The target is the copper resistance protein NlpE from Flavobacterium sp., possibly a single domain of it.

Target sequence: MKKFWMLAAAIFALSCSSDDSADDNQSSVKVDGQKYTYEHLLMSDASDFPLSDADAKTTYFYLVEPVPCSGAPCSRPVGMSITIVQPLGQTSLEGTYQFTPGTIPRANVYDHKSQSQSGAGSVTVTRLDNGEYELRFSEDATLVNQGFARSLKGKVKGNFEVIPFDYRTGNGQTN

Starting nanobody, numbered sequentially like the target: QVQLVESGGGLVQPGRSLRLSCAASGYISSYFSRAWYRQAPGKQRELVASINSDGKTYYADSVKGRFTISRDNGKNTVYLQMNSLKPEDTAVYYCNVVPIQYWGQGTQVTVSS

Here is the predicted structure of the unmutated complex.
């Protein structure tokens, strides 16, 4: 009886150790327990795109996968997009944004690998002392495709390079 | 990874119509806008039409009243109905997903007598 409890505790400790192993860095994103890695962190202001919400400020965060450029023209896939919609006049991106469609403020997440968009939960945006952003998903965050829900866990943290987007030409691609 | 494939291009006489389609190989978020761009030889690529998640549309002045964009979210497909075509509409037409900037390979439209 007591030996089985100690063994169970050891198994639990091993599980915790594997979750925080040598791959501990500034970011840790998991979709249904699968760890995702992103090479480039980009952001853009898309408020002037002609079909953005007229009474809102729209900001995109792009998490770009470490995939070799292939084909012509060369295109690197955005692995995950995080959209933040705020009232006009907002000067800070910091806050907690619910994944509630049609509301202002709100957020939306799209994951290209699972082809899913945010369902339940929220994302919290924090501006760090060094000028980096942290985007942290709530514990109940999900991604949904055709009624199938996946867990979305963790955070992305780093320096988000601002890229221009010229909607008239489509210039400013993430590749 | 989702791929976009344009179709429906061709050679037509002025005044005729074409319908372009942009099929996606998988699901694209309903929150994203869909757009058609075109590029004529030697010219800069330009936005032709777009449609957002609410069904609101935008058209370049050169195509207003002649072109209609529509989407079928159930089929992950966007259409461009092009009526009263002019030689100036000759270009490669590309579909695009905003903001993630996915592009198709393009479909050629040639309007010539």

Every structure and outcome here comes from computational prediction, not from an experiment.

The first design edits the nanobody's Phe32 to Arg in CDR1, where the ring rests on the target's Tyr110. It is predicted to bind worse, so the starting sequence stays the baseline. No reliable pose emerges, but a flexible, charged side chain is probably a poor substitute for aromatic contact.

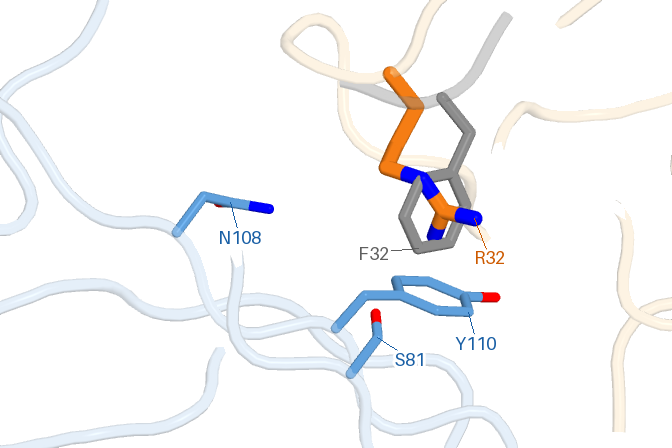
Phe32 to Arg near Ser81, Asn108 and Tyr110, with the old side chain gray, the new one orange and target residues blue. These views use one predicted model apiece and draw its polar contacts as dashes; the discussion ignores those that don't recur across predictions.

Next is Lys56 to Ile in CDR2, at a position that only grazes the target's Leu51. The design scores level with the baseline and is not kept. Ile makes no consistent target contact, so it seems to add little.

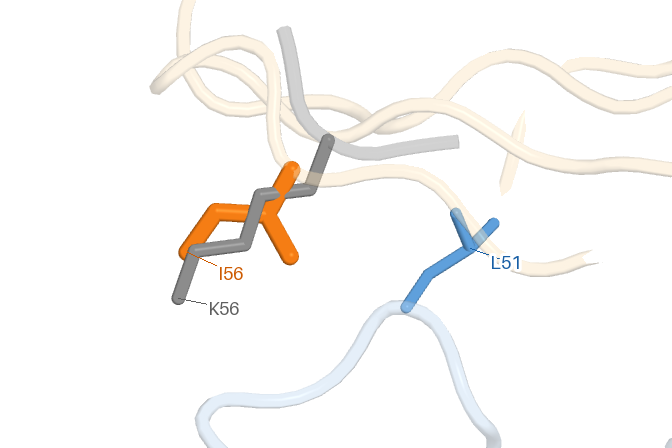
Lys56 to Ile beside the target's Leu51.

Two edits come together: Ser50 to Asp in CDR2 and Ile100 to Gln in CDR3. The serine brushes the target's Phe49 and Leu51, while the isoleucine leans on its His112. The pair underperforms in silico and is dropped. The pose is uncertain; added polarity may hurt at either site, and the effects cannot be separated.

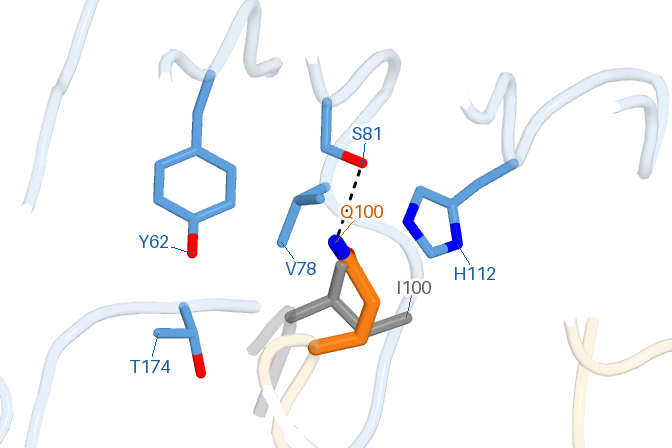
Ile100 to Gln among the target's Tyr62, Val78, Ser81, His112 and Thr174.

Pro99 to Phe changes a CDR3 residue that touches the target's Tyr60. This design is predicted to bind far more tightly and becomes the baseline. The new ring contacts Ala46, Phe49, Tyr60 and Phe165 on the target, and its backbone hydrogen-bonds to Tyr62. Phe likely fills a largely aromatic pocket that proline could only skim.

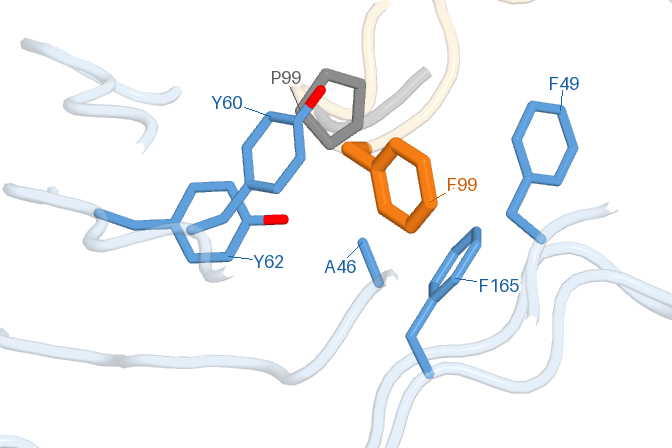
Pro99 to Phe with the target's Ala46, Phe49, Tyr60, Tyr62 and Phe165.

Next door, Ile100 to Leu alters a side chain now lying against the target's Tyr110. It scores below the baseline, and Ile stays. Leu keeps that contact, but the nanobody's Tyr31 and Leu47 lose the target's Thr83 and Arg168, respectively. The different branching may shift how the nanobody sits.

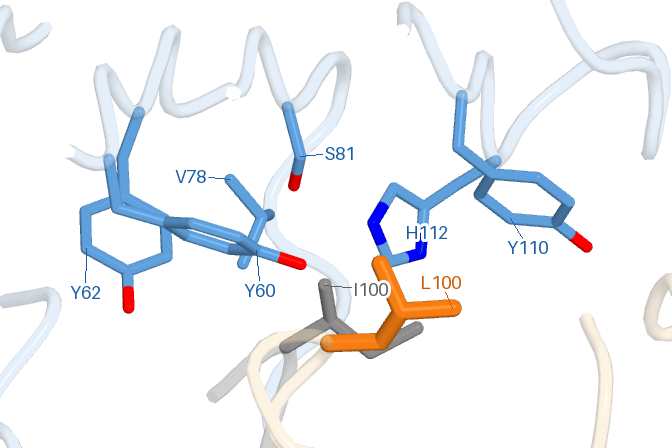
Ile100 to Leu near the target's Tyr60, Tyr62, Tyr110 and His112.

Back in CDR1, Ser33 to Pro replaces a residue resting on the target's Phe49. The design is predicted to bind better and is carried forward. Pro touches the same partner, so the gain may come from a stiffer loop or a nonpolar ring that fits well against Phe49.

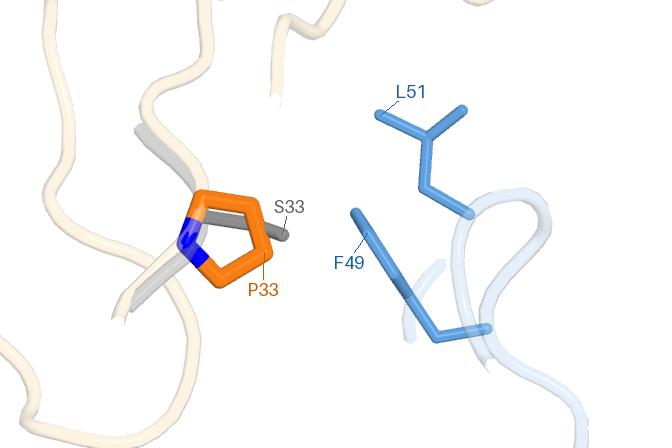
Ser33 to Pro beside the target's Phe49 and Leu51.

Another design combines Tyr31 to Pro in CDR1 with Gln101 to Gly in CDR3. The tyrosine contacts the target's Thr83 and Asn108; the glutamine touches Thr174 and hydrogen-bonds to the backbone of Gly170 and Gly172. The design outperforms the baseline in silico, and both edits stay. Pro31 now meets the target's Tyr110 and Gln117, while the Gly101 backbone and nearby Asn96 hydrogen-bond to the target's Gln173. Both loops may settle more closely, though neither edit can be credited alone.

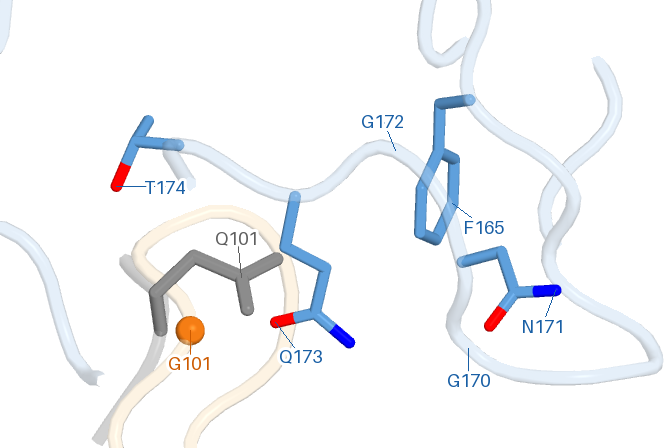
Gln101 to Gly near the target's Gly170, Gly172, Gln173 and Thr174.

Pro33 to Thr revisits the contact with the target's Phe49. Predicted binding is much weaker, and Pro is retained. Thr still reaches Phe49, but the nanobody's Pro31 loses the target's Tyr110, and Phe32 loses Tyr60 and Ser81. With both Ser and Thr scoring below it, proline probably helps by shaping CDR1.

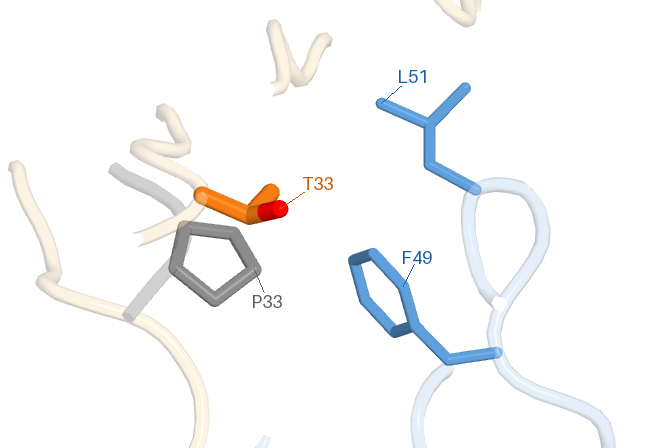
Pro33 to Thr next to the target's Phe49 and Leu51.

Asn52 to Phe in CDR2 is paired with Gly101 to Arg. The asparagine lies against the target's Leu51, and the glycine bonds to Gln173 through its backbone. The design scores far below the baseline and is set aside. No dependable pose is found. Either large side chain could crowd the interface, but the cause is unresolved.

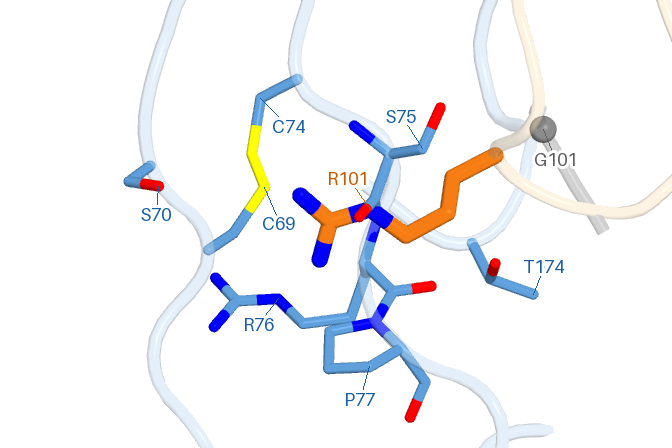
Gly101 to Arg, overlaid on the earlier pose, near the target's Arg76, Pro77 and Thr174.

Lys56 to Leu returns to the position skimming the target's Leu51. It is predicted to bind much worse, leaving the baseline unchanged. Leu makes equally faint contact, and the framework's Leu47 loses the target's Tyr167. The contacts do not explain so large a drop, especially as Ile was neutral on an earlier baseline.

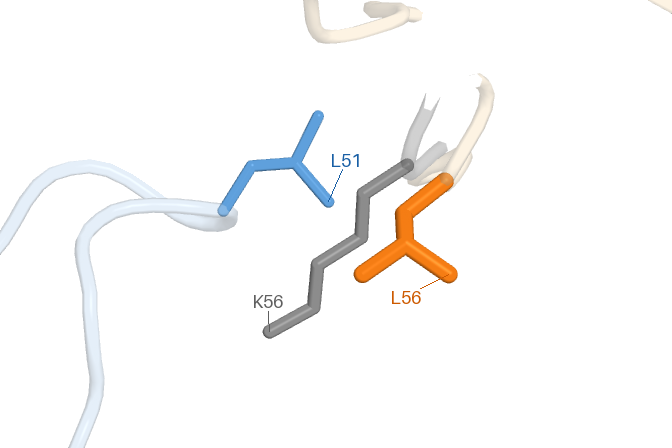
Lys56 to Leu near the target's Leu51.

In CDR1, Gly26 to Tyr puts a ring on a residue whose backbone hydrogen-bonds to the target's Gln115. The design underperforms badly in silico and is discarded. Tyr lies against Gln115 without the hydrogen bond. Losing that bond may contribute, though the evidence is thin.

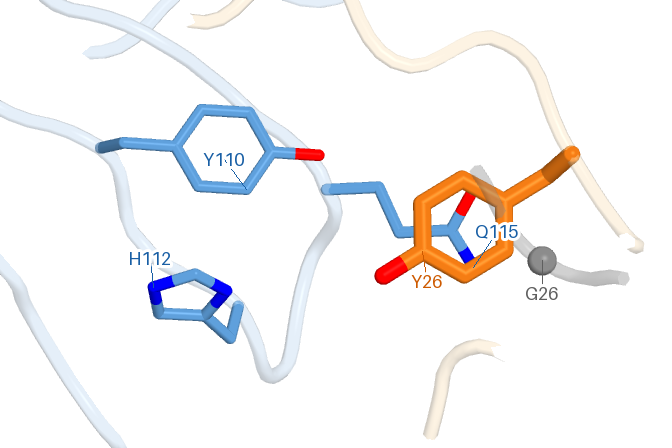
Gly26 to Tyr with the target's Tyr110, His112 and Gln115.

Gly26 to Ser then comes with Phe99 to Asp, changing both the residue bonded to the target's Gln115 and the ring in its aromatic pocket. Predicted binding is far weaker, and neither edit is kept. The nanobody adopts a different pose: Ser26 has no stable partner, and Asp99 forms a salt bridge with the target's Arg106 and backbone hydrogen bonds to Thr83 and Asn108. Emptying the pocket is the likelier cause, although this design does not isolate it.

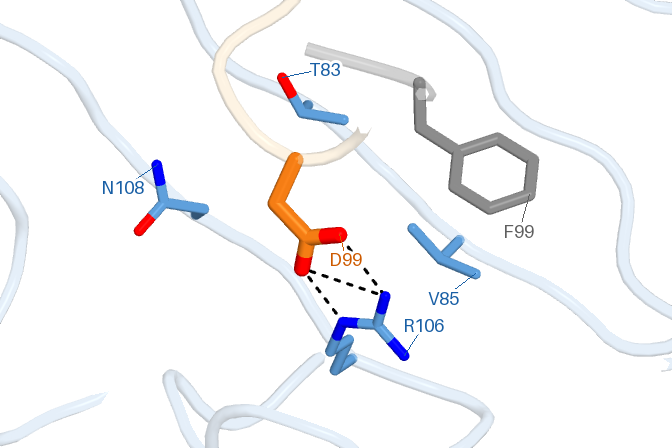
Phe99 to Asp, with the old binder overlaid on the new pose, near the target's Thr83, Val85, Arg106 and Asn108.

Ser50 to Gly removes the small side chain brushing the target's Phe49 and Leu51. It scores well below the baseline, which stands. Gly only grazes Leu51, and in CDR3, Val98 loses the target's Phe165 while Phe99 loses Tyr62 and its backbone bond with Thr174. A side chain at position 50 may help support this whole patch.

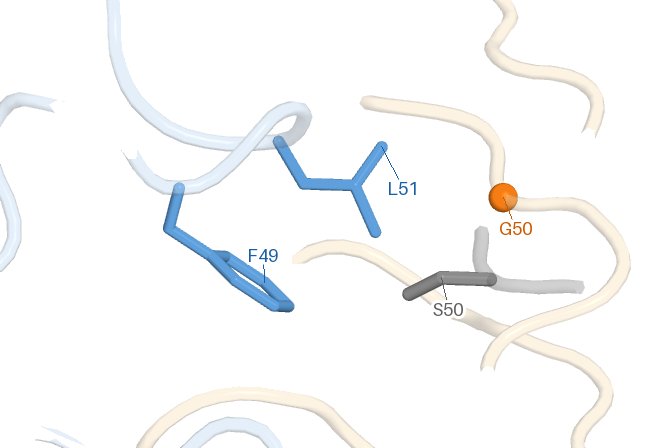
Ser50 to Gly beside the target's Phe49 and Leu51.

The next design makes Tyr27 to Leu in CDR1 and Ser50 to Thr. The tyrosine has only faint contact with the target's Gln115, as the serine does with Phe49 and Leu51. This pair is predicted to bind more tightly and becomes the baseline. Leu27 remains peripheral, whereas Thr50 sits firmly against both hydrophobic residues. Its extra methyl group plausibly fills a gap, though Leu27 may contribute too.

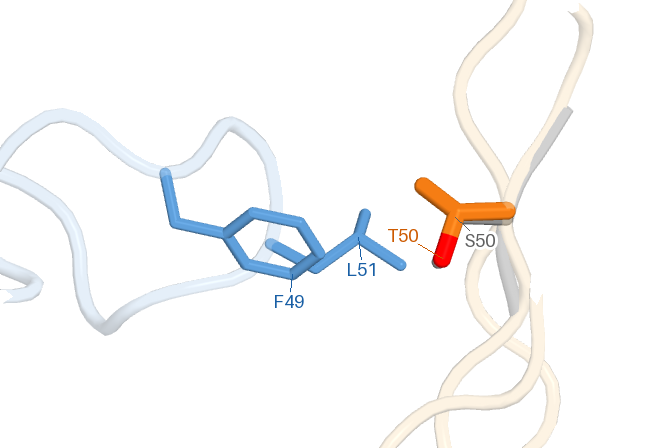
Ser50 to Thr against the target's Phe49 and Leu51.

Gly26 to His edits a residue that now just grazes the target's Gln115. The design scores about the same as the baseline, and Gly stays. His makes similarly slight contact, suggesting that the position now sits at the margin of the interface.

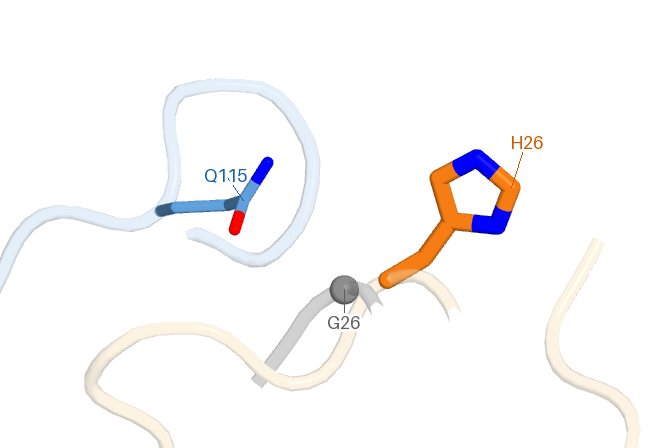
Gly26 to His near the target's Gln115.

Pro31 to Tyr is tried alongside Val97 to Thr in CDR3. The proline rests on the target's Tyr110, and the valine lightly touches Gln173. The design is predicted to bind far worse and is dropped. Tyr31 keeps Tyr110 and hydrogen-bonds to the target's Thr83 and Asn108, but the nanobody's Ile28 loses its backbone bond to Tyr110. Thr97 still hardly meets Gln173. A reshaped CDR1 or the added polarity at position 97 could outweigh the new bonds.

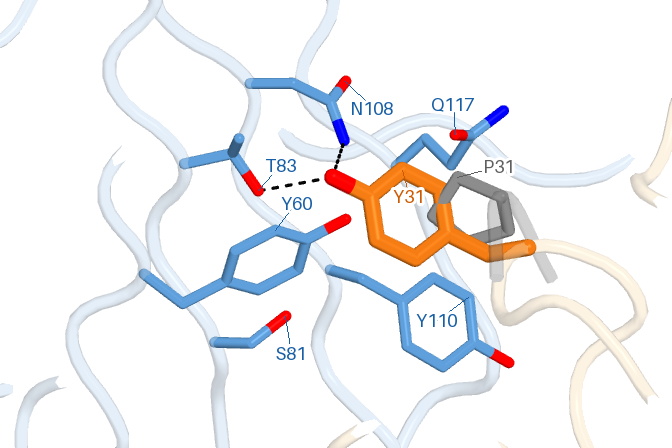
Pro31 to Tyr near the target's Thr83, Asn108 and Tyr110.

Gly26 to Ile places a branched side chain at that faint contact with the target's Gln115. Predicted binding is essentially unchanged, and the edit is not kept. Ile also merely skims Gln115. Since His is tolerated too, bulk alone is unlikely to explain Tyr's result on the earlier baseline.

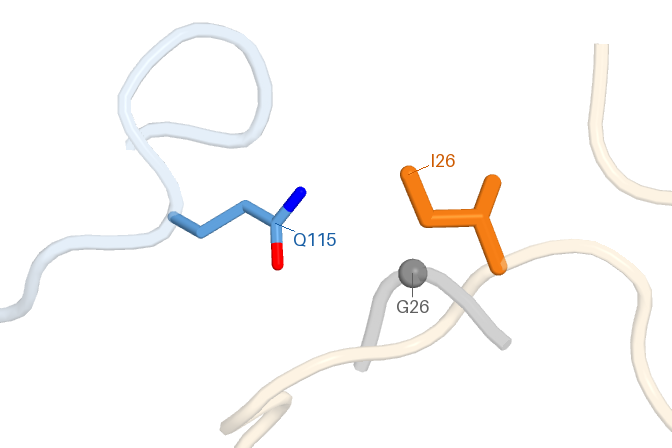
Gly26 to Ile near the target's Gln115.

The best design overall carries Tyr27 to Leu, Tyr31 to Pro, Ser33 to Pro, Ser50 to Thr, Pro99 to Phe and Gln101 to Gly. It scores far above the starting nanobody, with a confidently predicted interface.

Final sequence: QVQLVESGGGLVQPGRSLRLSCAASGLISSPFPRAWYRQAPGKQRELVATINSDGKTYYADSVKGRFTISRDNGKNTVYLQMNSLKPEDTAVYYCNVVFIGYWGQGTQVTVSS

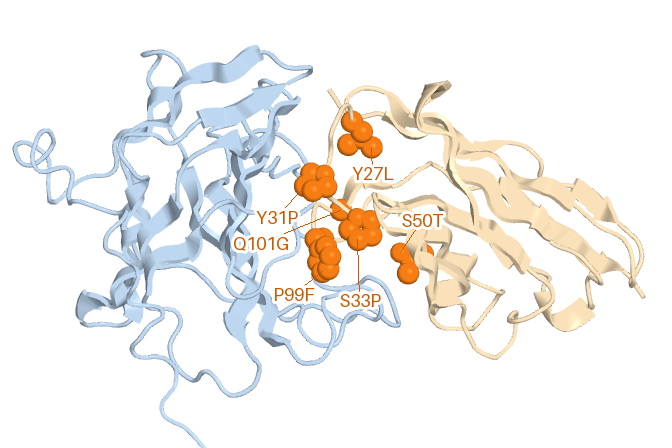
The final complex, with the target pale blue, the nanobody pale orange and the changed side chains as orange spheres.

Above all, the predictions favor an aromatic ring at nanobody position 99, seated among the target's Ala46, Phe49, Tyr60, Tyr62 and Phe165. Around it, they favor Pro33 and a small, uncharged side chain such as Thr50 by the target's Phe49, Phe32 against Tyr110, and Ile over Leu at 100. Pro31 and Gly101 are favored as a pair. In the final model, CDR3 and the framework's Tyr37, Arg45 and Leu47 also hold the target's loop from Tyr167 to Asn175, largely through backbone hydrogen bonds, though those framework residues were never edited.

The predictions argue against charge at nanobody position 32 and against removing the side chain at 50. Charges at 50, 99 and 101 also appear only in designs that score lower, always alongside another edit. At the peripheral positions 26 and 56, no substitution improves predicted binding, and Tyr26 and Leu56 weaken it sharply.